Substitutions in a nanobody against a CENP-V/GFA domain protein

The target is a CENP-V/GFA domain-containing protein from Rhodobacterales, possibly a single domain of it. The site considered here combines helices with neighboring loops.

Target sequence: MSELRTGGCLCGAVRFSARVEAGLQACHCRQCQQWTGGGPLFVAHVAEMQITQGEDALHSYHASHWGERITCATCGSTLWWKMQGKPTRGVAAGLLDDQAGLTVTEEIFVDYRPDWLPAFEGATQSTEAQEEAKLRAYLEREST

Starting nanobody: EVQLVESGGGLVQAGGSLRLSCVASGIDIGEYEVAWYRQPPGNERDWVATIIFSIGYYADSVKGRFTVSRDNAKNTLYLQMNSLEPEDTATYYCWDQRGDIWGQGTLVTVSS

The two are predicted to dock like this:
């Protein structure tokens, strides 16, 4: 299911290795659209990640209690979204050197998908309200 | 020009309630993370509450007593503070993730 893959930013200053799930998530939320500038963020789910080069070339945007958006400080490449207190990151799929076998299996925040972008056939879809419900359920489990 | 203006602070007896407001101008505090922080006298700023979507998250010290909310039509963030304790004495700030912007704060003093 997951495979070890490598990737990096446009300029090569940042390199990493990670265990990557084959199913990609397309996040259509407004922040992801603004951050990528080209539509959704195509998220590769990773459980283990090591920055193999360029840890000092990372730029964190609006670090908060809950999460950060990490960009290459040299070339501006979108790298990953990182949640505080969690080992996993949402890695931009376009960074991966080898993308064979990856498919978009899920679209989230589809109520924000722009009219000019068609849906991915065969992917599951969820709205903002459905994502909010998932978050409520997660938080109930954490509070017990 | 982007501004966040907190109001609603004041002196209140222990066990009392206050509602803080943070009015934003120059930005839309819609779907992004917005939060309340507080700075007790002589201490660092501490996180109090965050709202994402319509869901509030709270520091353990205020959970069950404080409620964060926002009104997107009024571009306003709220903090309802109940069962106030002297330890809640602080200057309260709102924060908006989009612009990484802080207000000037509103002082809350809780007397025993």
């Amino acid at each position: 299911m997951s495979e070890l893959r490598t990737g990096g930013c446009l300029c090569g200053a940042v390199r990493f290795s990670a265990r990557v799930e084959a199913g990609l998530q397309a996040c259509h939320c407004r922040q992801c659209q603004q951050w990528t500038g080209g539509g959704p963020l195509f998220v590769a789910h990773v459980a283990e990640m090591q920055i193999t080069q360029g840890e000092d070339a990372l730029h964190s945007y609006h670090a908060s209690h809950w999460g950060e958006r990490i960009t290459c400080a040299t070339c501006g490449s979108t790298l990953w979204w990182k949640m505080q207190g969690k080992p996993t990151r949402g890695v931009a799929a376009g960074l991966l050197d080898d993308q064979a076998g990856l498919t978009v299996t899920e679209e989230i925040f589809v109520d924000y998908r722009p009219d000019w972008l068609p849906a991915f056939e065969g992917a599951t879809q969820s709205t903002e309200a459905q994502e909010e419900a998932k978050l409520r359920a997660y938080l109930e489990r954490e509070s017990t | 020009e982007v501004q966040l203006v907190e109001s609603g602070g004041g002196l209140v007896q222990a066990g009392g309630s206050l509602r803080l407001s943070c009015v934003a101008s120059g930005i839309d505090i819609g779907e992004y993370e917005v939060a309340w922080y507080r700075q007790p006298p002589g201490n660092e700023r501490d996180w109090v509450a965050t709202i994402i979507f319509s869901i509030g998250y709270y520091a353990d010290s205020v959970k069950g007593r404080f409620t964060v909310s926002r009104d997107n039509a009024k571009n306003t963030l709220y903090l309802q503070m109940n069962s106030l304790e002297p330890e809640d004495t602080a200057t309260y700030y709102c924060w908006d993730q989009r612009g990484d912007i802080w207000g000037q704060g509103t002082l809350v003093t809780v007397s025993s």

All structures and outcomes here are computed predictions from a model of the interface, and none is measured. Numbering is sequential along each chain and follows no antibody scheme. Every substitution is in the binder, and each variant is made from, and compared with, the best design so far.

Q: The model cannot reliably place the starting nanobody, so Gly99 in CDR3 has no defined contacts. What does glycine 99 to serine do?

A: Predicted affinity rises sharply, and Ser99 is kept. The binder now has a defined position, though Ser99 only grazes target His62. So slight a contact explains little; serine may instead restrict the flexible loop.

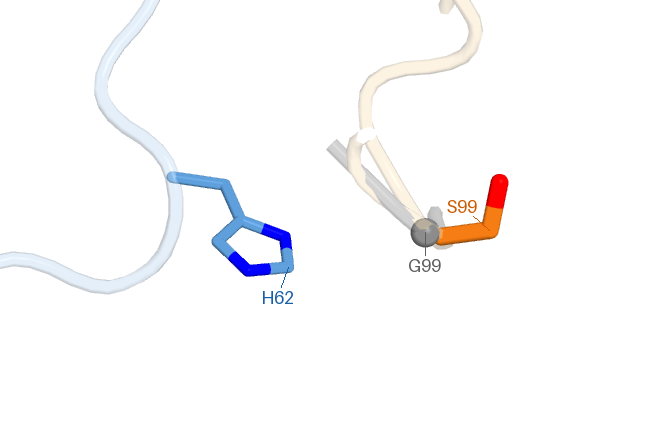
Glycine 99 to serine beside target His62, with the old side chain gray, the new one orange and target residues blue. Throughout, dashed lines are the polar contacts of just the one model drawn; the description keeps to bonds found in a majority of the models.

Q: Binder Tyr32 contacts target Gln31 and Gln34, Ile52 meets target Trp66, Gln97 hydrogen-bonds to target Tyr61 and His62, and Asp100 rests on that histidine. What follows from tyrosine 32 to tryptophan, isoleucine 52 to valine, glutamine 97 to isoleucine and aspartate 100 to threonine?

A: The calculation strongly disfavors the set and finds no reliable binding position. Losing the glutamine's side-chain hydrogen bonds may contribute, but no substitution is isolated.

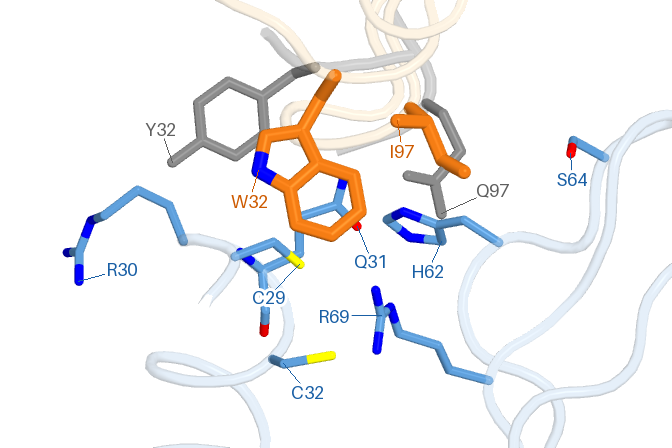
Tyrosine 32 to tryptophan and glutamine 97 to isoleucine, overlaid on the earlier pose near target Gln31 and His62.

Q: In CDR2, Ile52 lies against target Trp66, and Phe53 against target Phe109, Glu128 and Glu132. How do isoleucine 52 to leucine and phenylalanine 53 to glutamate fare?

A: The variant is expected to be a much weaker binder, and its placement becomes uncertain. The two target glutamates plausibly repel the new negative charge, though leucine's different branching could also matter.

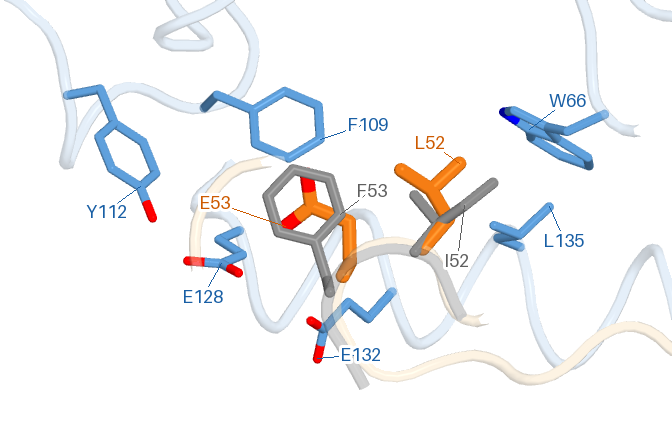
Phenylalanine 53 to glutamate and isoleucine 52 to leucine, overlaid on the earlier pose near target Trp66, Phe109, Glu128 and Glu132.

Q: Binder Phe53 has those same partners, Val34 has no steady one, and Gly56 and Ser99 brush target Leu139 and His62, respectively. What about valine 34 to serine, phenylalanine 53 to tryptophan, glycine 56 to threonine and serine 99 to glycine?

A: Predicted affinity falls steeply. Trp53 reaches more of the target and hydrogen-bonds to its Glu128, but binder Gln97 trades its bonds to target Tyr61 and His62 for one to Gln31. Restoring glycine may loosen CDR3, outweighing the added contacts.

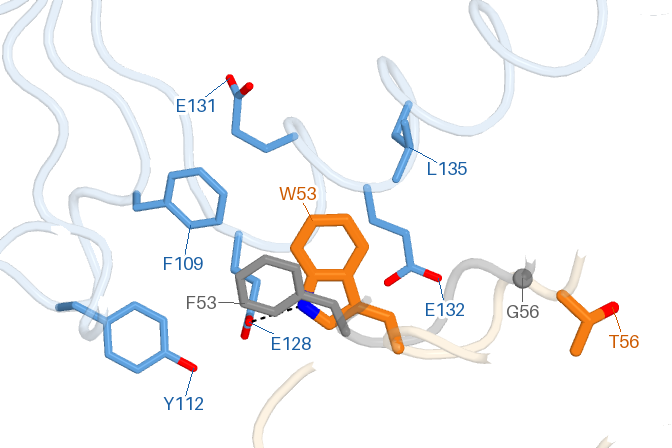
Phenylalanine 53 to tryptophan and glycine 56 to threonine, with target Phe109, Glu128, Glu132 and Leu135.

Q: Binder Phe53 meets target Phe109 and two glutamates, while Tyr57 covers target Trp66 and Leu139. What comes of phenylalanine 53 to methionine with tyrosine 57 to isoleucine?

A: The pair is predicted to boost binding and carries forward. Both positions retain their partners, and Met53 adds target Leu135. Nonaromatic hydrophobic side chains may fit more easily here, though either substitution could be responsible.

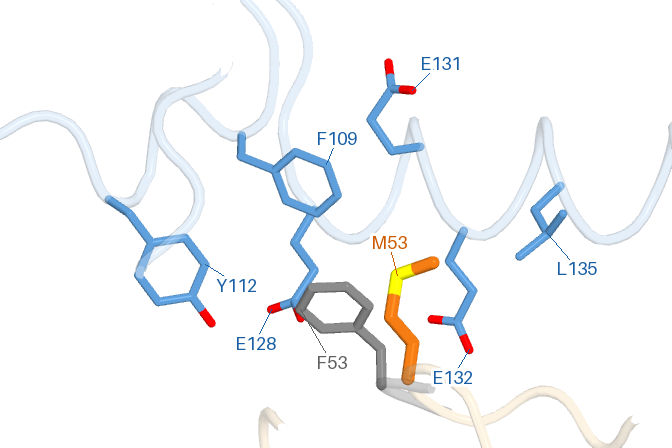
Phenylalanine 53 to methionine among target Phe109, Glu128, Glu132 and Leu135.

Q: Binder Ser54 hydrogen-bonds to target Glu132 and Arg136, and Ile55 nestles against both and target Leu135. What happens with serine 54 to asparagine and isoleucine 55 to lysine?

A: By the model, this variant is far less likely to bind, and no dependable complex emerges. Asparagine may be too long for serine's bonds, and lysine would bring positive charge near target Arg136.

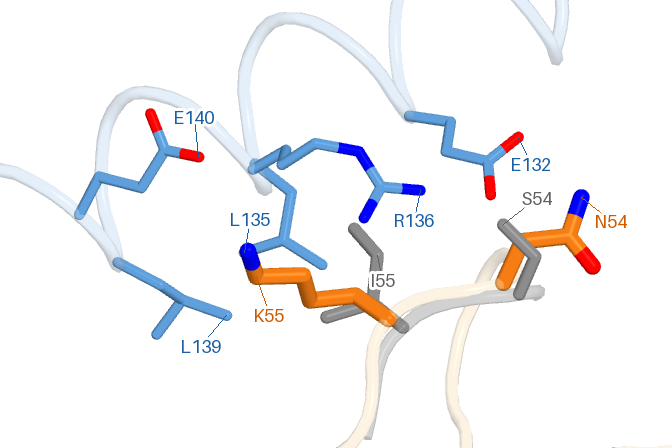
Isoleucine 55 to lysine and serine 54 to asparagine, overlaid on the earlier pose near target Glu132, Leu135 and Arg136.

Q: In CDR1, Glu33 hydrogen-bonds to target Ser64 and leans on Trp66; binder Ile55 meets the target helix around Leu135. How do glutamate 33 to aspartate and isoleucine 55 to proline fare?

A: They are predicted to diminish binding greatly, leaving the binder's position unresolved. Aspartate may fall short of target Ser64, and proline may distort CDR2.

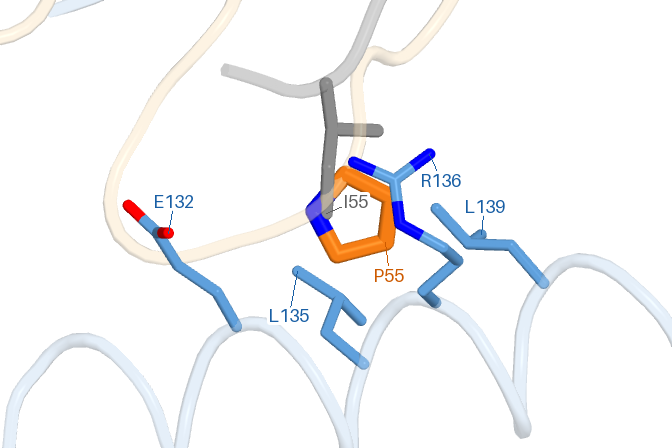
Isoleucine 55 to proline beside target Glu132, Leu135, Arg136 and Leu139.

Q: Binder Tyr32 contacts target Gln31 and Gln34, Ile52 bridges target Trp66 and Leu135, Trp95 meets target Ser64, and Ser99 skims target His62. What follows from tyrosine 32 to arginine, isoleucine 52 to asparagine, tryptophan 95 to methionine and serine 99 to threonine?

A: A much weaker binder is expected, with no settled placement. One possible cause among several is putting polar asparagine between two hydrophobic target side chains.

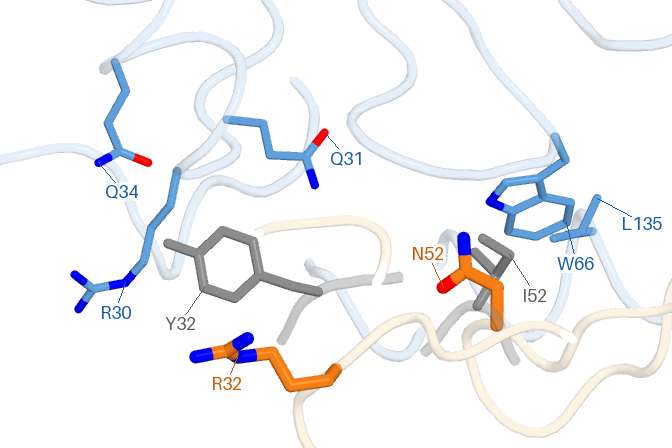
Isoleucine 52 to asparagine and tyrosine 32 to arginine, with target Gln31, Gln34, Trp66 and Leu135.

Q: Binder Met53 lies against target Phe109 and the nearby helix, Gly56 has no steady partner, and Ser99 and Asp100 adjoin target His62. What about methionine 53 to tryptophan, glycine 56 to threonine, serine 99 to glycine and aspartate 100 to asparagine?

A: This combination is heavily disfavored by the calculation. Trp53 again bonds to target Glu128, but binder Tyr32 and Glu33 lose hydrogen bonds, and positions 99 and 100 leave target His62. Three of these substitutions appeared together earlier, which suggests a shared cause without identifying it.

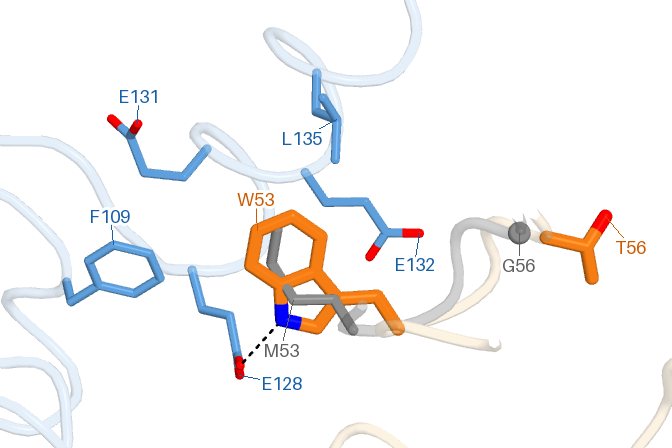
Methionine 53 to tryptophan and glycine 56 to threonine, with target Phe109, Glu128 and Leu135.

Q: Binder Tyr32 rests on target Gln31 and bonds to Gln34, while binder Asp100 meets target His62. What do tyrosine 32 to proline and aspartate 100 to threonine do?

A: Predicted affinity falls a long way. Thr100 retains target His62, but Pro32 hardly reaches target Gln31, and the binder's framework Tyr37 loses target His65. Proline may reshape CDR1 and shift the whole binder.

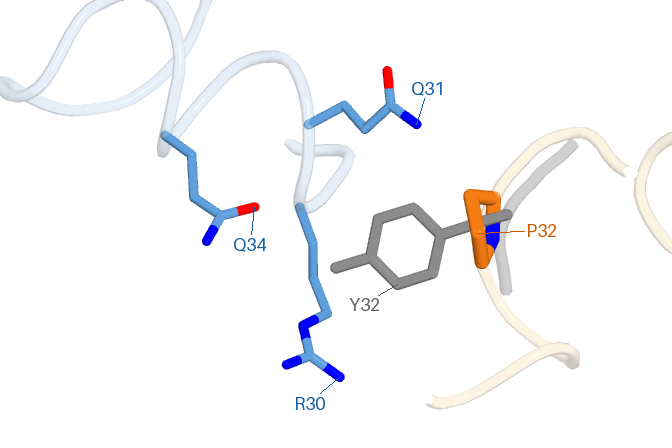
Tyrosine 32 to proline near target Arg30, Gln31 and Gln34.

Q: Binder Ile55 meets the helix around target Leu135, the Arg98 backbone bonds to target Tyr61 and His62, and Ser99 and Asp100 adjoin that histidine. What comes of isoleucine 55 to phenylalanine, with arginine 98, serine 99 and aspartate 100 each to asparagine?

A: Binding becomes much less likely, by the model, which cannot settle on an arrangement. Phenylalanine may crowd the helix, or the asparagines may reshape CDR3.

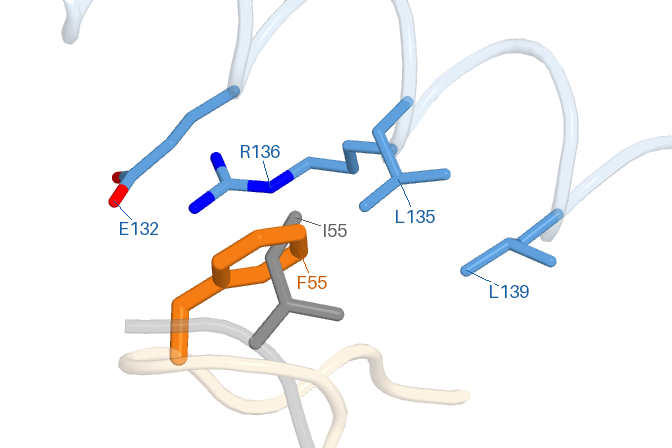
Isoleucine 55 to phenylalanine beside target Glu132, Leu135, Arg136 and Leu139.

Q: Binder Tyr32 contacts target Gln31 and Gln34, Val34 and Thr50 lack steady partners, and Ile55 meets target Glu132, Leu135 and Arg136. How do tyrosine 32 to aspartate, valine 34 to leucine, threonine 50 to asparagine and isoleucine 55 to leucine fare?

A: The calculation favors them, and all four are kept. Leu55 adds target Leu139, and Asn50 brushes target Ser64, His65 and Trp66, although Asp32 only grazes target Gln31. Binder Glu31 gains a salt bridge to target Arg30, and Trp95 gains target His62, while Ser54 loses its backbone bond to target Glu132. Broader packing may explain the gain, but the credit cannot be divided.

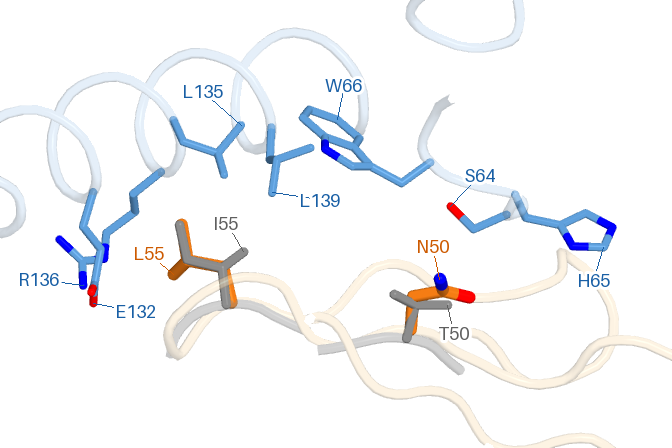
Isoleucine 55 to leucine and threonine 50 to asparagine, with target His65, Trp66, Leu135 and Leu139.

Q: Trp95 in CDR3 lies against target His62 and Ser64. What does tryptophan 95 to leucine do?

A: It is predicted to diminish binding severely. Leu95 makes no steady target contact. Binder Glu33 gains contacts, but Tyr37 loses target His65 and Glu31 loses its salt bridge. The broad indole ring probably seats the binder against a loop that leucine cannot reach.

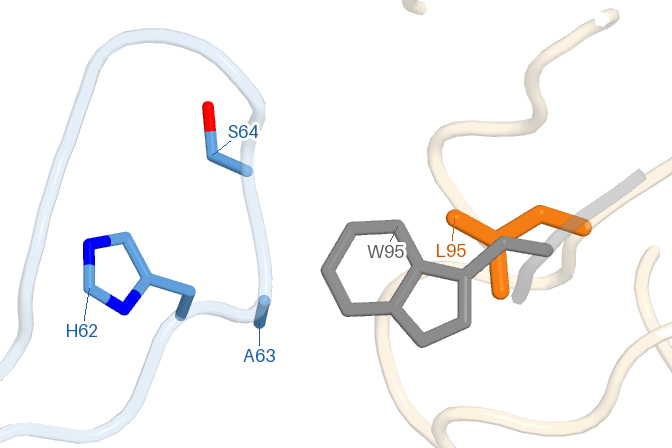
Tryptophan 95 to leucine beside target His62, Ala63 and Ser64.

Q: Glu31 in CDR1 forms a salt bridge with target Arg30. What happens with glutamate 31 to arginine?

A: Predicted affinity is essentially unchanged, and Glu31 stays. Arg31 lies against target Arg30 and Tyr112 despite the like charges. New packing may offset repulsion, or the salt bridge may be worth little.

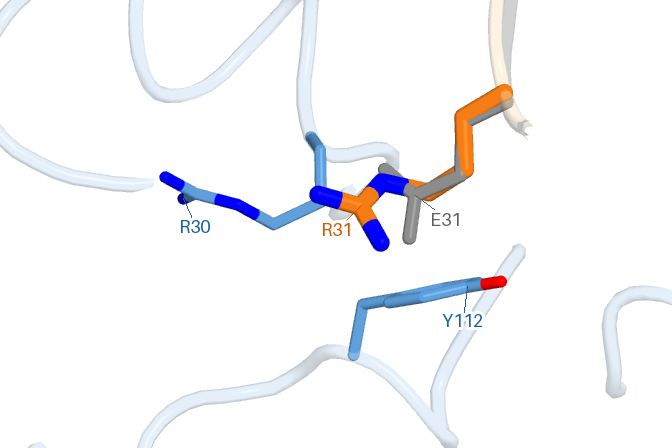
Glutamate 31 to arginine near target Arg30 and Tyr112.

Q: Binder Ile52 and Ile57 share target Trp66 and reach target Leu135 and Leu139, respectively. What about isoleucine 52 to leucine with isoleucine 57 to glutamine?

A: The result is expected to be a far weaker binder, with no trustworthy placement. Polar glutamine probably suits this hydrophobic patch poorly, though both variants containing Leu52 fare badly, so shape may matter too.

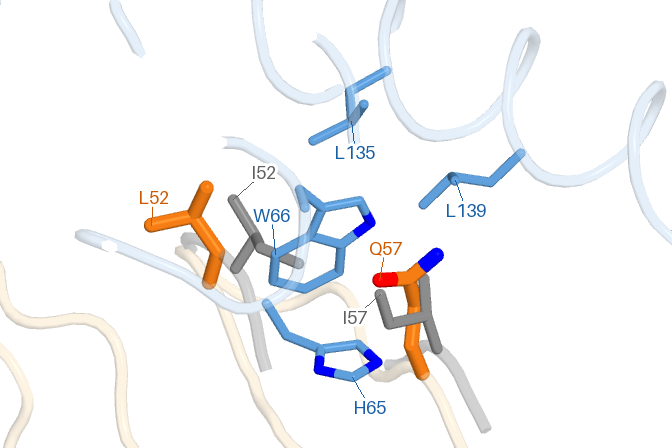
Isoleucine 57 to glutamine and isoleucine 52 to leucine, with target Trp66, Leu135 and Leu139.

Q: Binder Glu33 contacts target Ser64 and Trp66, Gly56 skims target Leu139, Gln97 bonds to target His62, and Ser99 brushes it. What follows from glutamate 33 to glutamine, glycine 56 to alanine, glutamine 97 to glutamate and serine 99 to arginine?

A: Predicted affinity falls sharply, and no clear complex forms in the model. Glutamate's side chain cannot donate a hydrogen bond to the target backbone as glutamine's can, which is one possible cause.

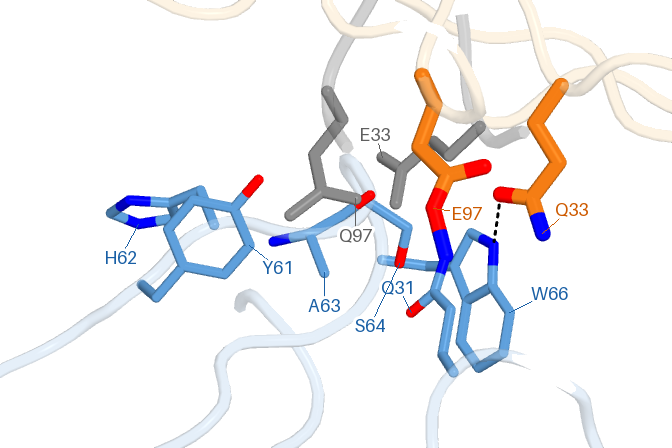
Glutamine 97 to glutamate and glutamate 33 to glutamine, with target Tyr61, His62, Ser64 and Trp66.

Q: Asn50 in CDR2 lightly touches target Ser64, His65 and Trp66. How does asparagine 50 to phenylalanine fare?

A: It is disfavored by the calculation and is not kept. Phe50 presses against target His65 and Trp66, but binder Tyr37 loses its hold on that histidine, and the Glu31 salt bridge disappears. The ring may displace a better interaction than it supplies.

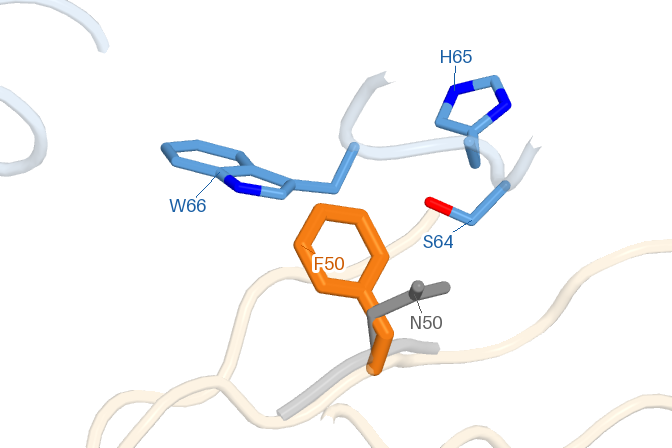
Asparagine 50 to phenylalanine beside target Ser64, His65 and Trp66.

The best design overall carries Asp32, Leu34, Asn50, Met53, Leu55, Ile57 and Ser99. Its interface is confidently modelled, and it is expected to be a far stronger binder than the start.

Final sequence: EVQLVESGGGLVQAGGSLRLSCVASGIDIGEDELAWYRQPPGNERDWVANIIMSLGIYADSVKGRFTVSRDNAKNTLYLQMNSLEPEDTATYYCWDQRSDIWGQGTLVTVSS

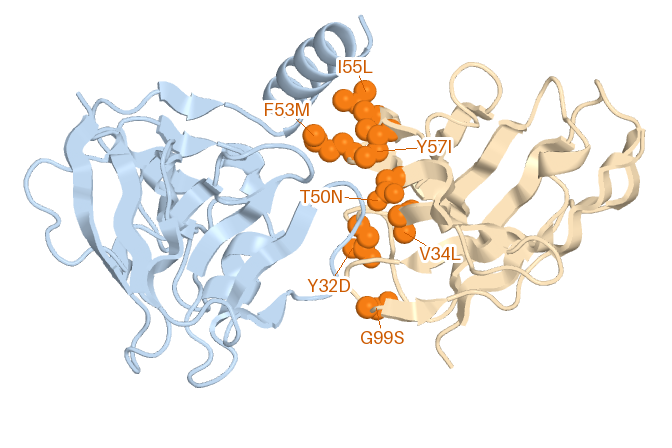
The whole final complex, with the target pale blue, the binder pale orange and side chains that differ from the start as orange spheres.

The predictions favor a binder that holds two surfaces. On the patch formed by target Trp66, Phe109, Leu135 and Leu139, they favor medium-sized hydrophobic side chains in CDR2: Ile52, Met53, Leu55 and Ile57, with small, polar Ser54 bonding to target Glu132. Along the target loop from Tyr61 to Trp66, they favor aromatic packing and hydrogen bonds. Binder Trp95 covers target His62 and Ser64, framework Tyr37 and Trp47 meet target His65, and binder Glu33, Gln97 and the Arg98 backbone supply hydrogen bonds. Binder Asp100 rests on target His62, and serine is preferred to glycine at position 99.

The clearest things to avoid in the binder, judging from single substitutions, are glycine at 99, leucine at 95 and phenylalanine at 50. Combined variants argue less directly against polar or charged replacements for the hydrophobic CDR2 residues, tryptophan at 53, and proline at 32 or 55. Either charge appears tolerated at 31. Added contacts are disfavored where they come with a poorer hold on the target loop.